Scientist: The target is stage V sporulation protein S from a Chloroflexia bacterium, possibly just one domain of it.

Its sequence is: MQEIIREDDLRSGAADEYVDGSALQGQRLLDAPILVAEEPVGVQILKVSARSQPSMLAGAIAGVLRSGDIAQLQAIGAGAVNQAVKAIATARTYLEDDDIDLMCLPAFTQVELEGKQRTAISIRVEQF

The starting minibinder, 64 residues long, is: QLSDEEREEIFEALAAITGSYMVEGREEEAYETFEILKDIAENGSPELQEFAEDVRETIDEFFQ

Backbone model:
Amino acid sequence: MQEIIREDDLRSGAADEYVDGSALQGQRLLDAPILVAEEPVGVQILKVSARSQPSMLAGAIAGVLRSGDIAQLQAIGAGAVNQAVKAIATARTYLEDDDIDLMCLPAFTQVELEGKQRTAISIRVEQF
Amino acid sequence: QLSDEEREEIFEALAAITGSYMVEGREEEAYETFEILKDIAENGSPELQEFAEDVRETIDEFFQ
């Protein structure tokens, strides 16, 4: 199972970089001084392959959400997308006893693999 | 002993626990749980053994 960054590196800084690096970072908020005290939410990148074991990936998703973080699954190709979706569905079962609901938002994104840009499906999974 | 169905259910539970320990940064617990998973898989189908190899590779990459 290839849930971790396959190469290309996305490792360690992943949680903070992705939360920060988006051109979408909100502007909405200069008007909310009270929100200045909110704590940052970490993003954990989980790379998915067609060989990823769905139960292990589901356990990882559940672990990320239990920590209060966001899981961002990255899948290149239809097989990887299939495993990612199965893992998300399975994680809902694991999280029932924690009283945690999840939501997910799939999107196309570009990732660098072997020095080339490749289109991937990114699925953002977070508590609901 | 264990039926194939029971073996697969136990494997899946251990895999989920391994994944949770992994993202929590609990390296010792992840590897300890993996060792139990490996023992379960060794007596299972070749497919289950391949899944165990994928689990091991995943935690190795995560903690390197």

Where does it sit?

Colleague: On a mostly helical surface. The binder's first helix meets target residues including Ser55, Met56, Ala60, Gly63, Val64 and Tyr94. Its third helix also reaches Met56, along with the target's Ile4 and loop residues Arg51 and Gln53. All structures and outcomes here come from computation, not from experiments.

Scientist: With that design as the parent sequence, what does A15S do?

Colleague: It is predicted to bind far worse. Ala15, in the binder's first helix, rests against the target's Met56, and with serine the model finds no reliable placement for the binder. A hydroxyl probably loses its water here without gaining a hydrogen-bond partner.

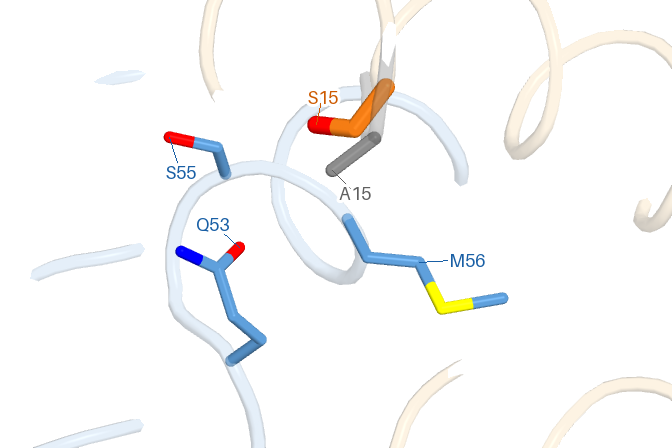
A15S is laid onto the parent's pose, with the old side chain gray, the new one orange, and target residues Gln53, Ser55 and Met56 blue. Here and below, any dashes link polar atoms that lie close in one sampled model; the description keeps to bonds found in a majority of the models.

Scientist: What about V23I, further along that helix?

Colleague: That mutation is predicted to weaken binding. Valine touches the target's Gln44, Ala60, Gly63 and Val64. Isoleucine keeps the helical contacts but loses Gln44, and a new salt bridge from binder Glu57 to target Arg51 does not compensate. The extra carbon may shift how the binder sits.

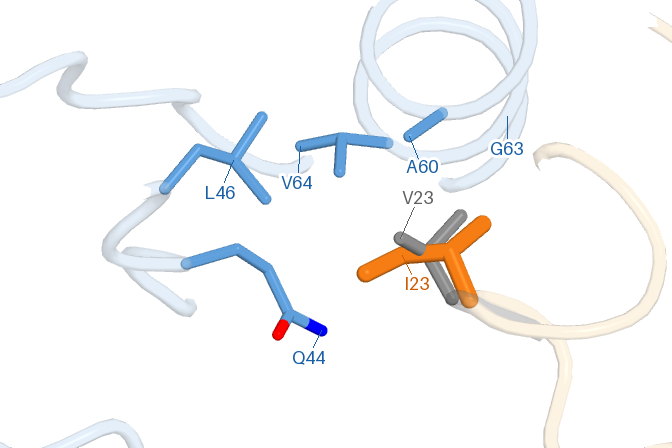
V23I is shown with target residues Gln44, Leu46, Ala60, Gly63 and Val64.

Scientist: And reversing a charge in the third helix, with E57K?

Colleague: The mutant is less likely to bind, by the model. The binder's Glu57 only grazes the target's Gln2, and lysine finds no lasting partner, so these contacts do not explain the loss.

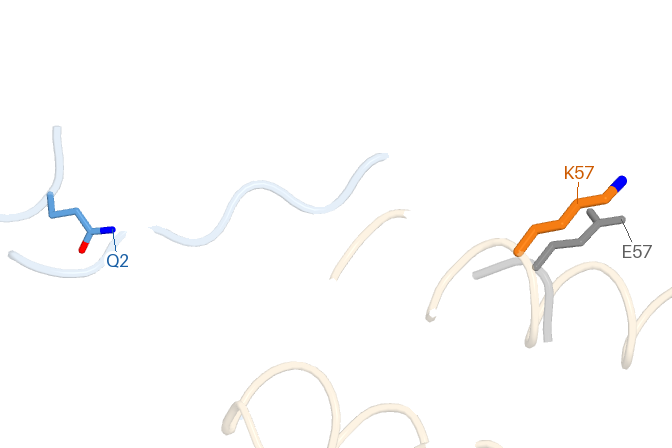
E57K appears beside the target's Gln2.

Scientist: How does F62V fare?

Colleague: It is predicted to bind worse. Phe62, late in the binder's third helix, leans on the target's Ile4, while the valine mutant cannot be placed with confidence. Valine is also hydrophobic, but may be too short to reach the target.

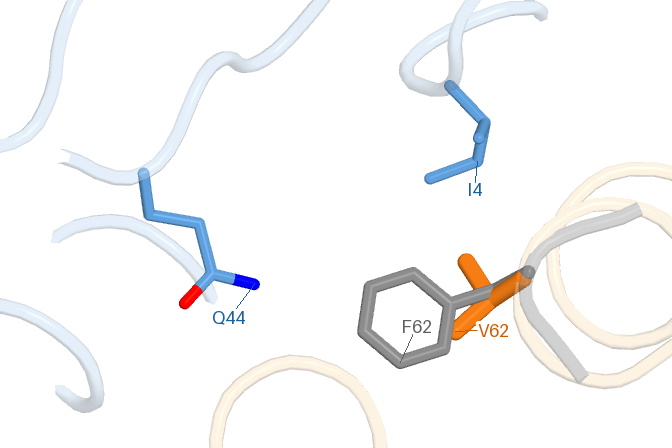
F62V is overlaid on the parent's pose near target residues Ile4 and Gln44.

Scientist: What happens with G19A?

Colleague: Predicted binding weakens sharply. Gly19, in the binder's first helix, lightly brushes the target's Met56, Gly59 and Ala60, and alanine leaves the complex uncertain. Alanine usually suits a helix better than glycine, but these helices seem to approach too closely to admit even a methyl group.

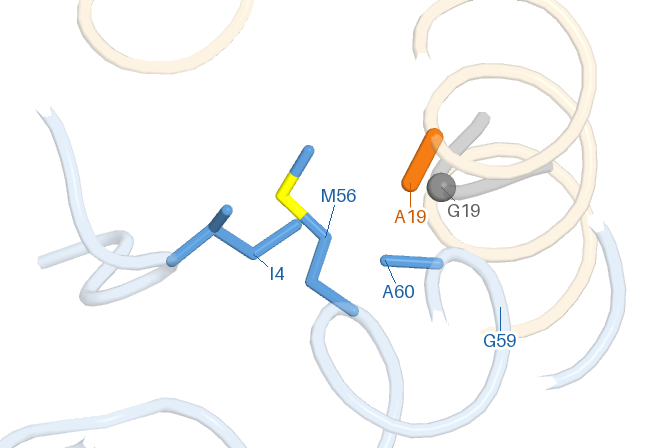
G19A is drawn with target residues Ile4, Met56, Gly59 and Ala60.

Scientist: And V55L, in the third helix?

Colleague: By the model, it is far less likely to bind. The binder's Val55 lies against the target's Met56, and no dependable arrangement emerges with leucine. The longer side chain may crowd the methionine despite its similar chemistry.

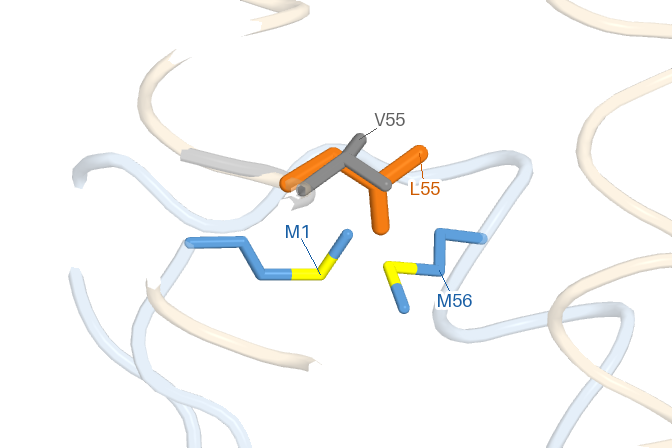
V55L is laid onto the parent's pose beside target residues Met1 and Met56.

Scientist: What does M22L do?

Colleague: It is predicted to weaken binding greatly. Met22, in the binder's first helix, contacts the target's Ile4 and Met56, whereas the mutant has no well-defined position. Methionine is slender and flexible, and leucine's fork probably cannot fit the same space.

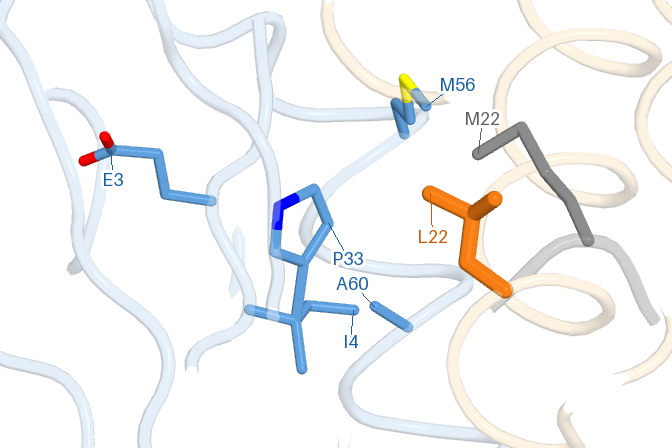
M22L is shown among target residues including Ile4, Met56 and Ala60.

Scientist: How about V23M?

Colleague: This mutant is predicted to bind worse. Methionine keeps valine's partners and adds the target's Leu46. The binder's Ser20 also settles against target Gly59, with a hydrogen bond between their backbones, and forms another to target Arg66. These gains do not explain the result, though accommodating the long side chain might compromise the overall fit.

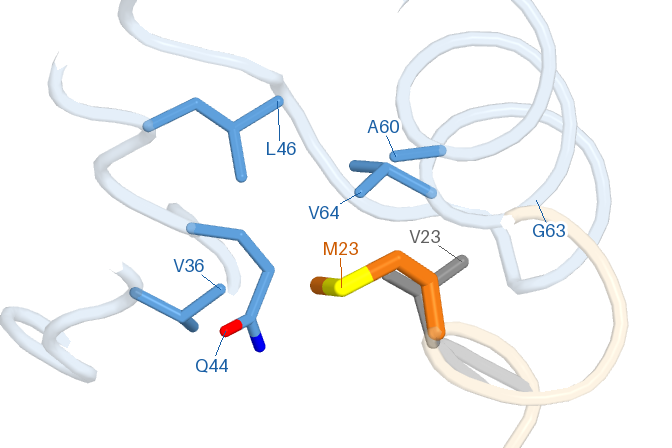
V23M is shown with the parent laid onto the new pose, near target residues including Gln44, Leu46, Ala60 and Val64.

Scientist: And V23L?

Colleague: It is predicted to bind far worse. Valine's fit against the target's Ala60, Gly63 and Val64 gives way to an uncertain placement. Since isoleucine, methionine and leucine are all larger and all fall behind, this patch appears to prefer a compact side chain.

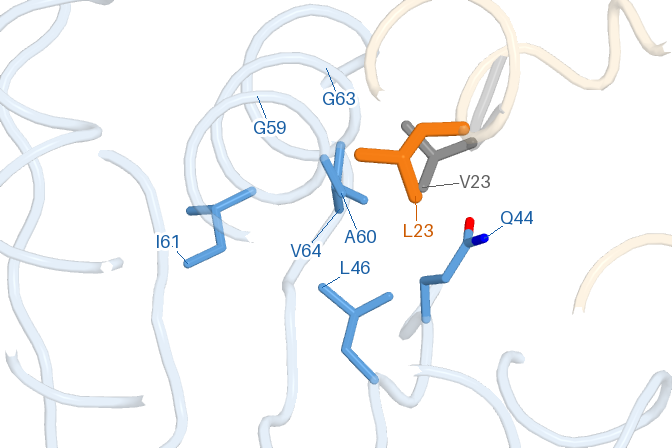
V23L is overlaid on the parent's pose among target residues including Gln44, Ala60, Gly63 and Val64.

Scientist: What comes of T58L?

Colleague: Binding becomes much less likely, by the model. Thr58, in the binder's third helix, sits against the target's Met56, and leucine yields no trustworthy complex. Its bulk probably outweighs any benefit from being more hydrophobic.

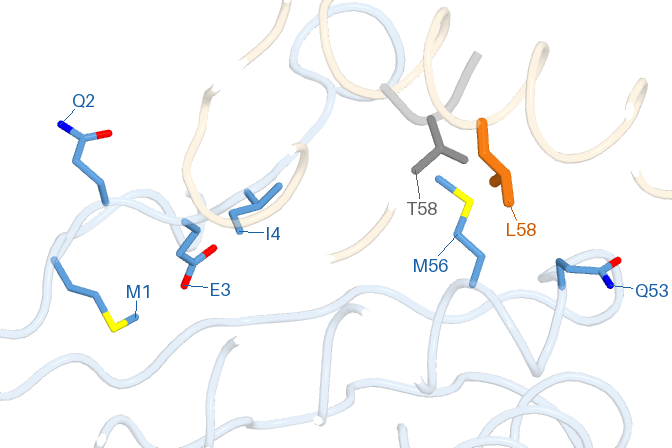
T58L appears with target residues including Gln2, Ile4, Gln53 and Met56.

Scientist: What about E12D, in the first helix?

Colleague: It is predicted to bind better, and the mutant becomes the parent sequence. Both glutamate and aspartate contact the target's Ser55, so no new partner explains the gain. Aspartate keeps the charge on a shorter, less mobile side chain, which may be easier to hold near the serine hydroxyl.

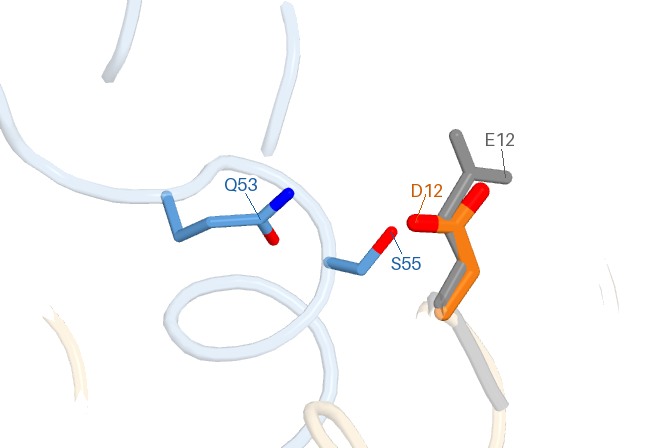
E12D is drawn beside target residues Gln53 and Ser55.

Scientist: How does A16V do on that parent?

Colleague: The model predicts far weaker binding. Ala16, in the binder's first helix, meets the target's Tyr94, and with valine the binder's position is unresolved. There may be room for only a methyl group against the ring, and valine is also less comfortable in a helix.

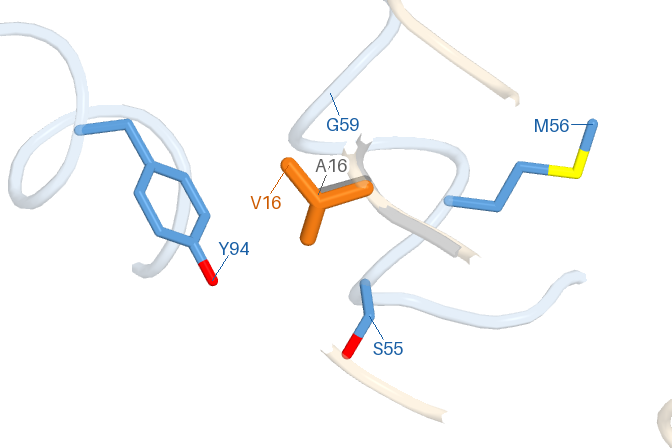
A16V is shown with target residues Ser55, Met56, Gly59 and Tyr94.

Scientist: And F51N, in the third helix?

Colleague: That mutation is predicted to strengthen binding, and it joins E12D in the parent sequence. Phenylalanine simply rests against the target's Gln53, while asparagine keeps the contact and adds a hydrogen bond. An amide can both donate to and accept from glutamine, which plausibly suits this polar loop better than an aromatic ring.

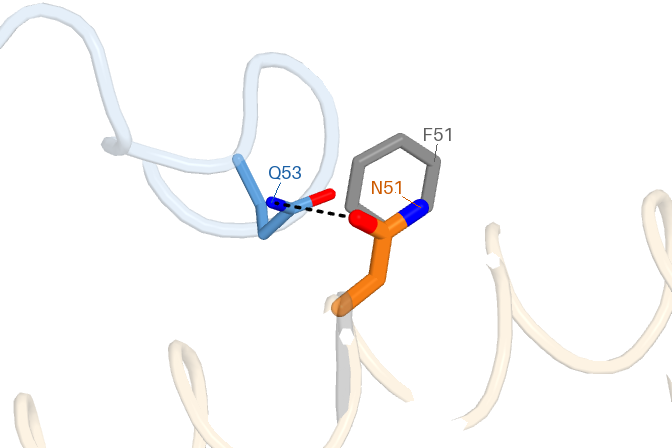
F51N appears next to the target's Gln53.

Scientist: What does T58D do?

Colleague: It is predicted to bind worse. In this parent, the binder's Thr58 touches the target's Gln2 and Met56. Aspartate keeps Met56, loses Gln2 and gains a hydrogen bond to target Ser52. Placing a charge beside methionine may cost more than that bond returns. Together with T58L, this suggests a need for something small and uncharged.

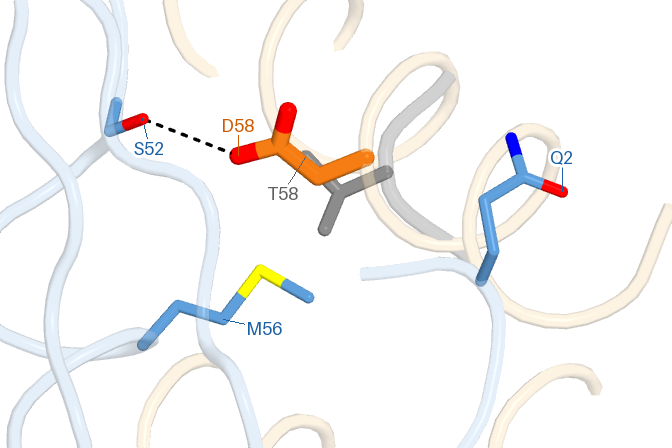
T58D is drawn with target residues Gln2, Ser52 and Met56.

Scientist: How about F62W?

Colleague: Predicted binding is essentially unchanged, so the parent sequence keeps phenylalanine. Tryptophan exchanges the contact with target Ile4 for the target's strand residues Gln44 and Leu46, apparently an even trade. Given the loss with valine, reach may matter more here than the particular partner.

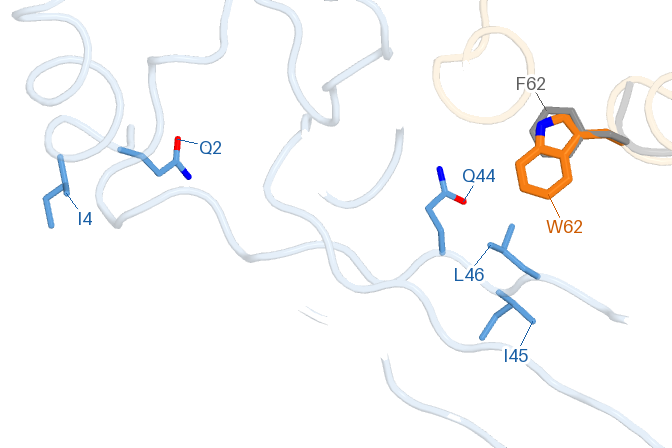
F62W is shown near target residues including Ile4, Gln44 and Leu46.

Scientist: What happens with E50K?

Colleague: The mutant is less likely to bind, by the model. Glu50, in the binder's third helix, forms a salt bridge with the target's Arg51, whereas lysine holds no stable contact. Binder Glu57 picks up a bridge to Arg51, but binder Asp54 loses its hydrogen bond to target Gln53. A positive charge near the arginine probably unsettles this polar network.

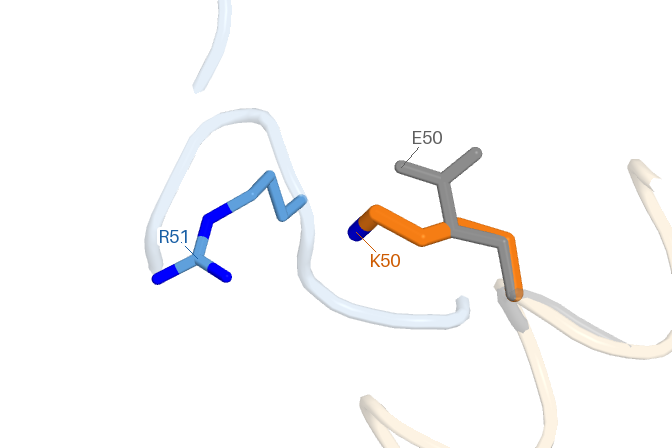
E50K is shown by the target's Arg51, with the parent laid onto the new pose.

Scientist: And S20E, in the first helix?

Colleague: It is predicted to bind better, and the mutation is kept. Serine only skims the target's Gly59, Ala60, Gly63 and Arg66. Glutamate lies across Gly63 and forms a salt bridge with Arg66. Glycine's lack of a side chain likely leaves room for the longer residue to carry its charge to the arginine.

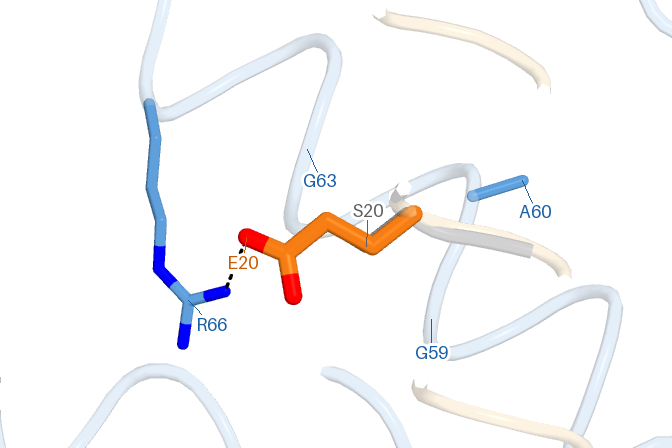
S20E appears with target residues Gly59, Ala60, Gly63 and Arg66.

Scientist: Which design comes out best overall?

Colleague: The one carrying E12D/S20E/F51N. It is predicted to bind far better than the starting design, with a confidently modelled interface in which binder Asp12 also hydrogen-bonds to target Ser55.

Its sequence is: QLSDEEREEIFDALAAITGEYMVEGREEEAYETFEILKDIAENGSPELQENAEDVRETIDEFFQ

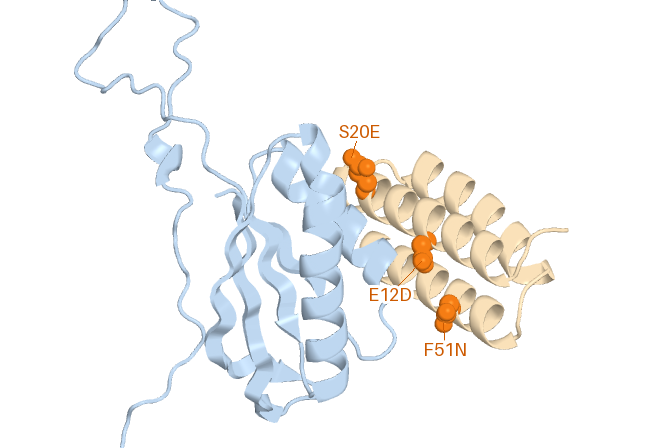
The whole final complex shows the target in pale blue and the binder in pale orange, with the side chains changed by E12D/S20E/F51N as orange spheres.

Scientist: So what does this target want from a binder?

Colleague: The predictions favor a closely fitted, largely nonpolar center. The target's Met56 is surrounded by the binder's small Ala15, flexible Met22, compact Val55 and uncharged Thr58. The binder's Val23 covers the target's Ala60, Gly63 and Val64, its Ala16 meets target Tyr94, and its Gly19 seems to let the helices come close. At binder position 62, either phenylalanine or tryptophan serves.

Around that center, they favor polar side chains matched to their neighbors: binder Asp12 for target Ser55, binder Asn51 for target Gln53, and binder Glu20 for target Arg66. Acidic residues also suit the surroundings of the target's Arg51. The binder's Asp54 bridges to it in the final design, and glutamate is preferred over lysine at binder positions 50 and 57.

The predictions argue against extra bulk at binder positions 16, 19, 23, 55 and 58, even a single added carbon at some of them. They also disfavor a hydroxyl at 15, leucine's branching at 22, a negative charge at 58 and a side chain as short as valine at 62. An added contact does not by itself improve predicted binding: the favored mutations adjust the polar rim and leave the central residues in place.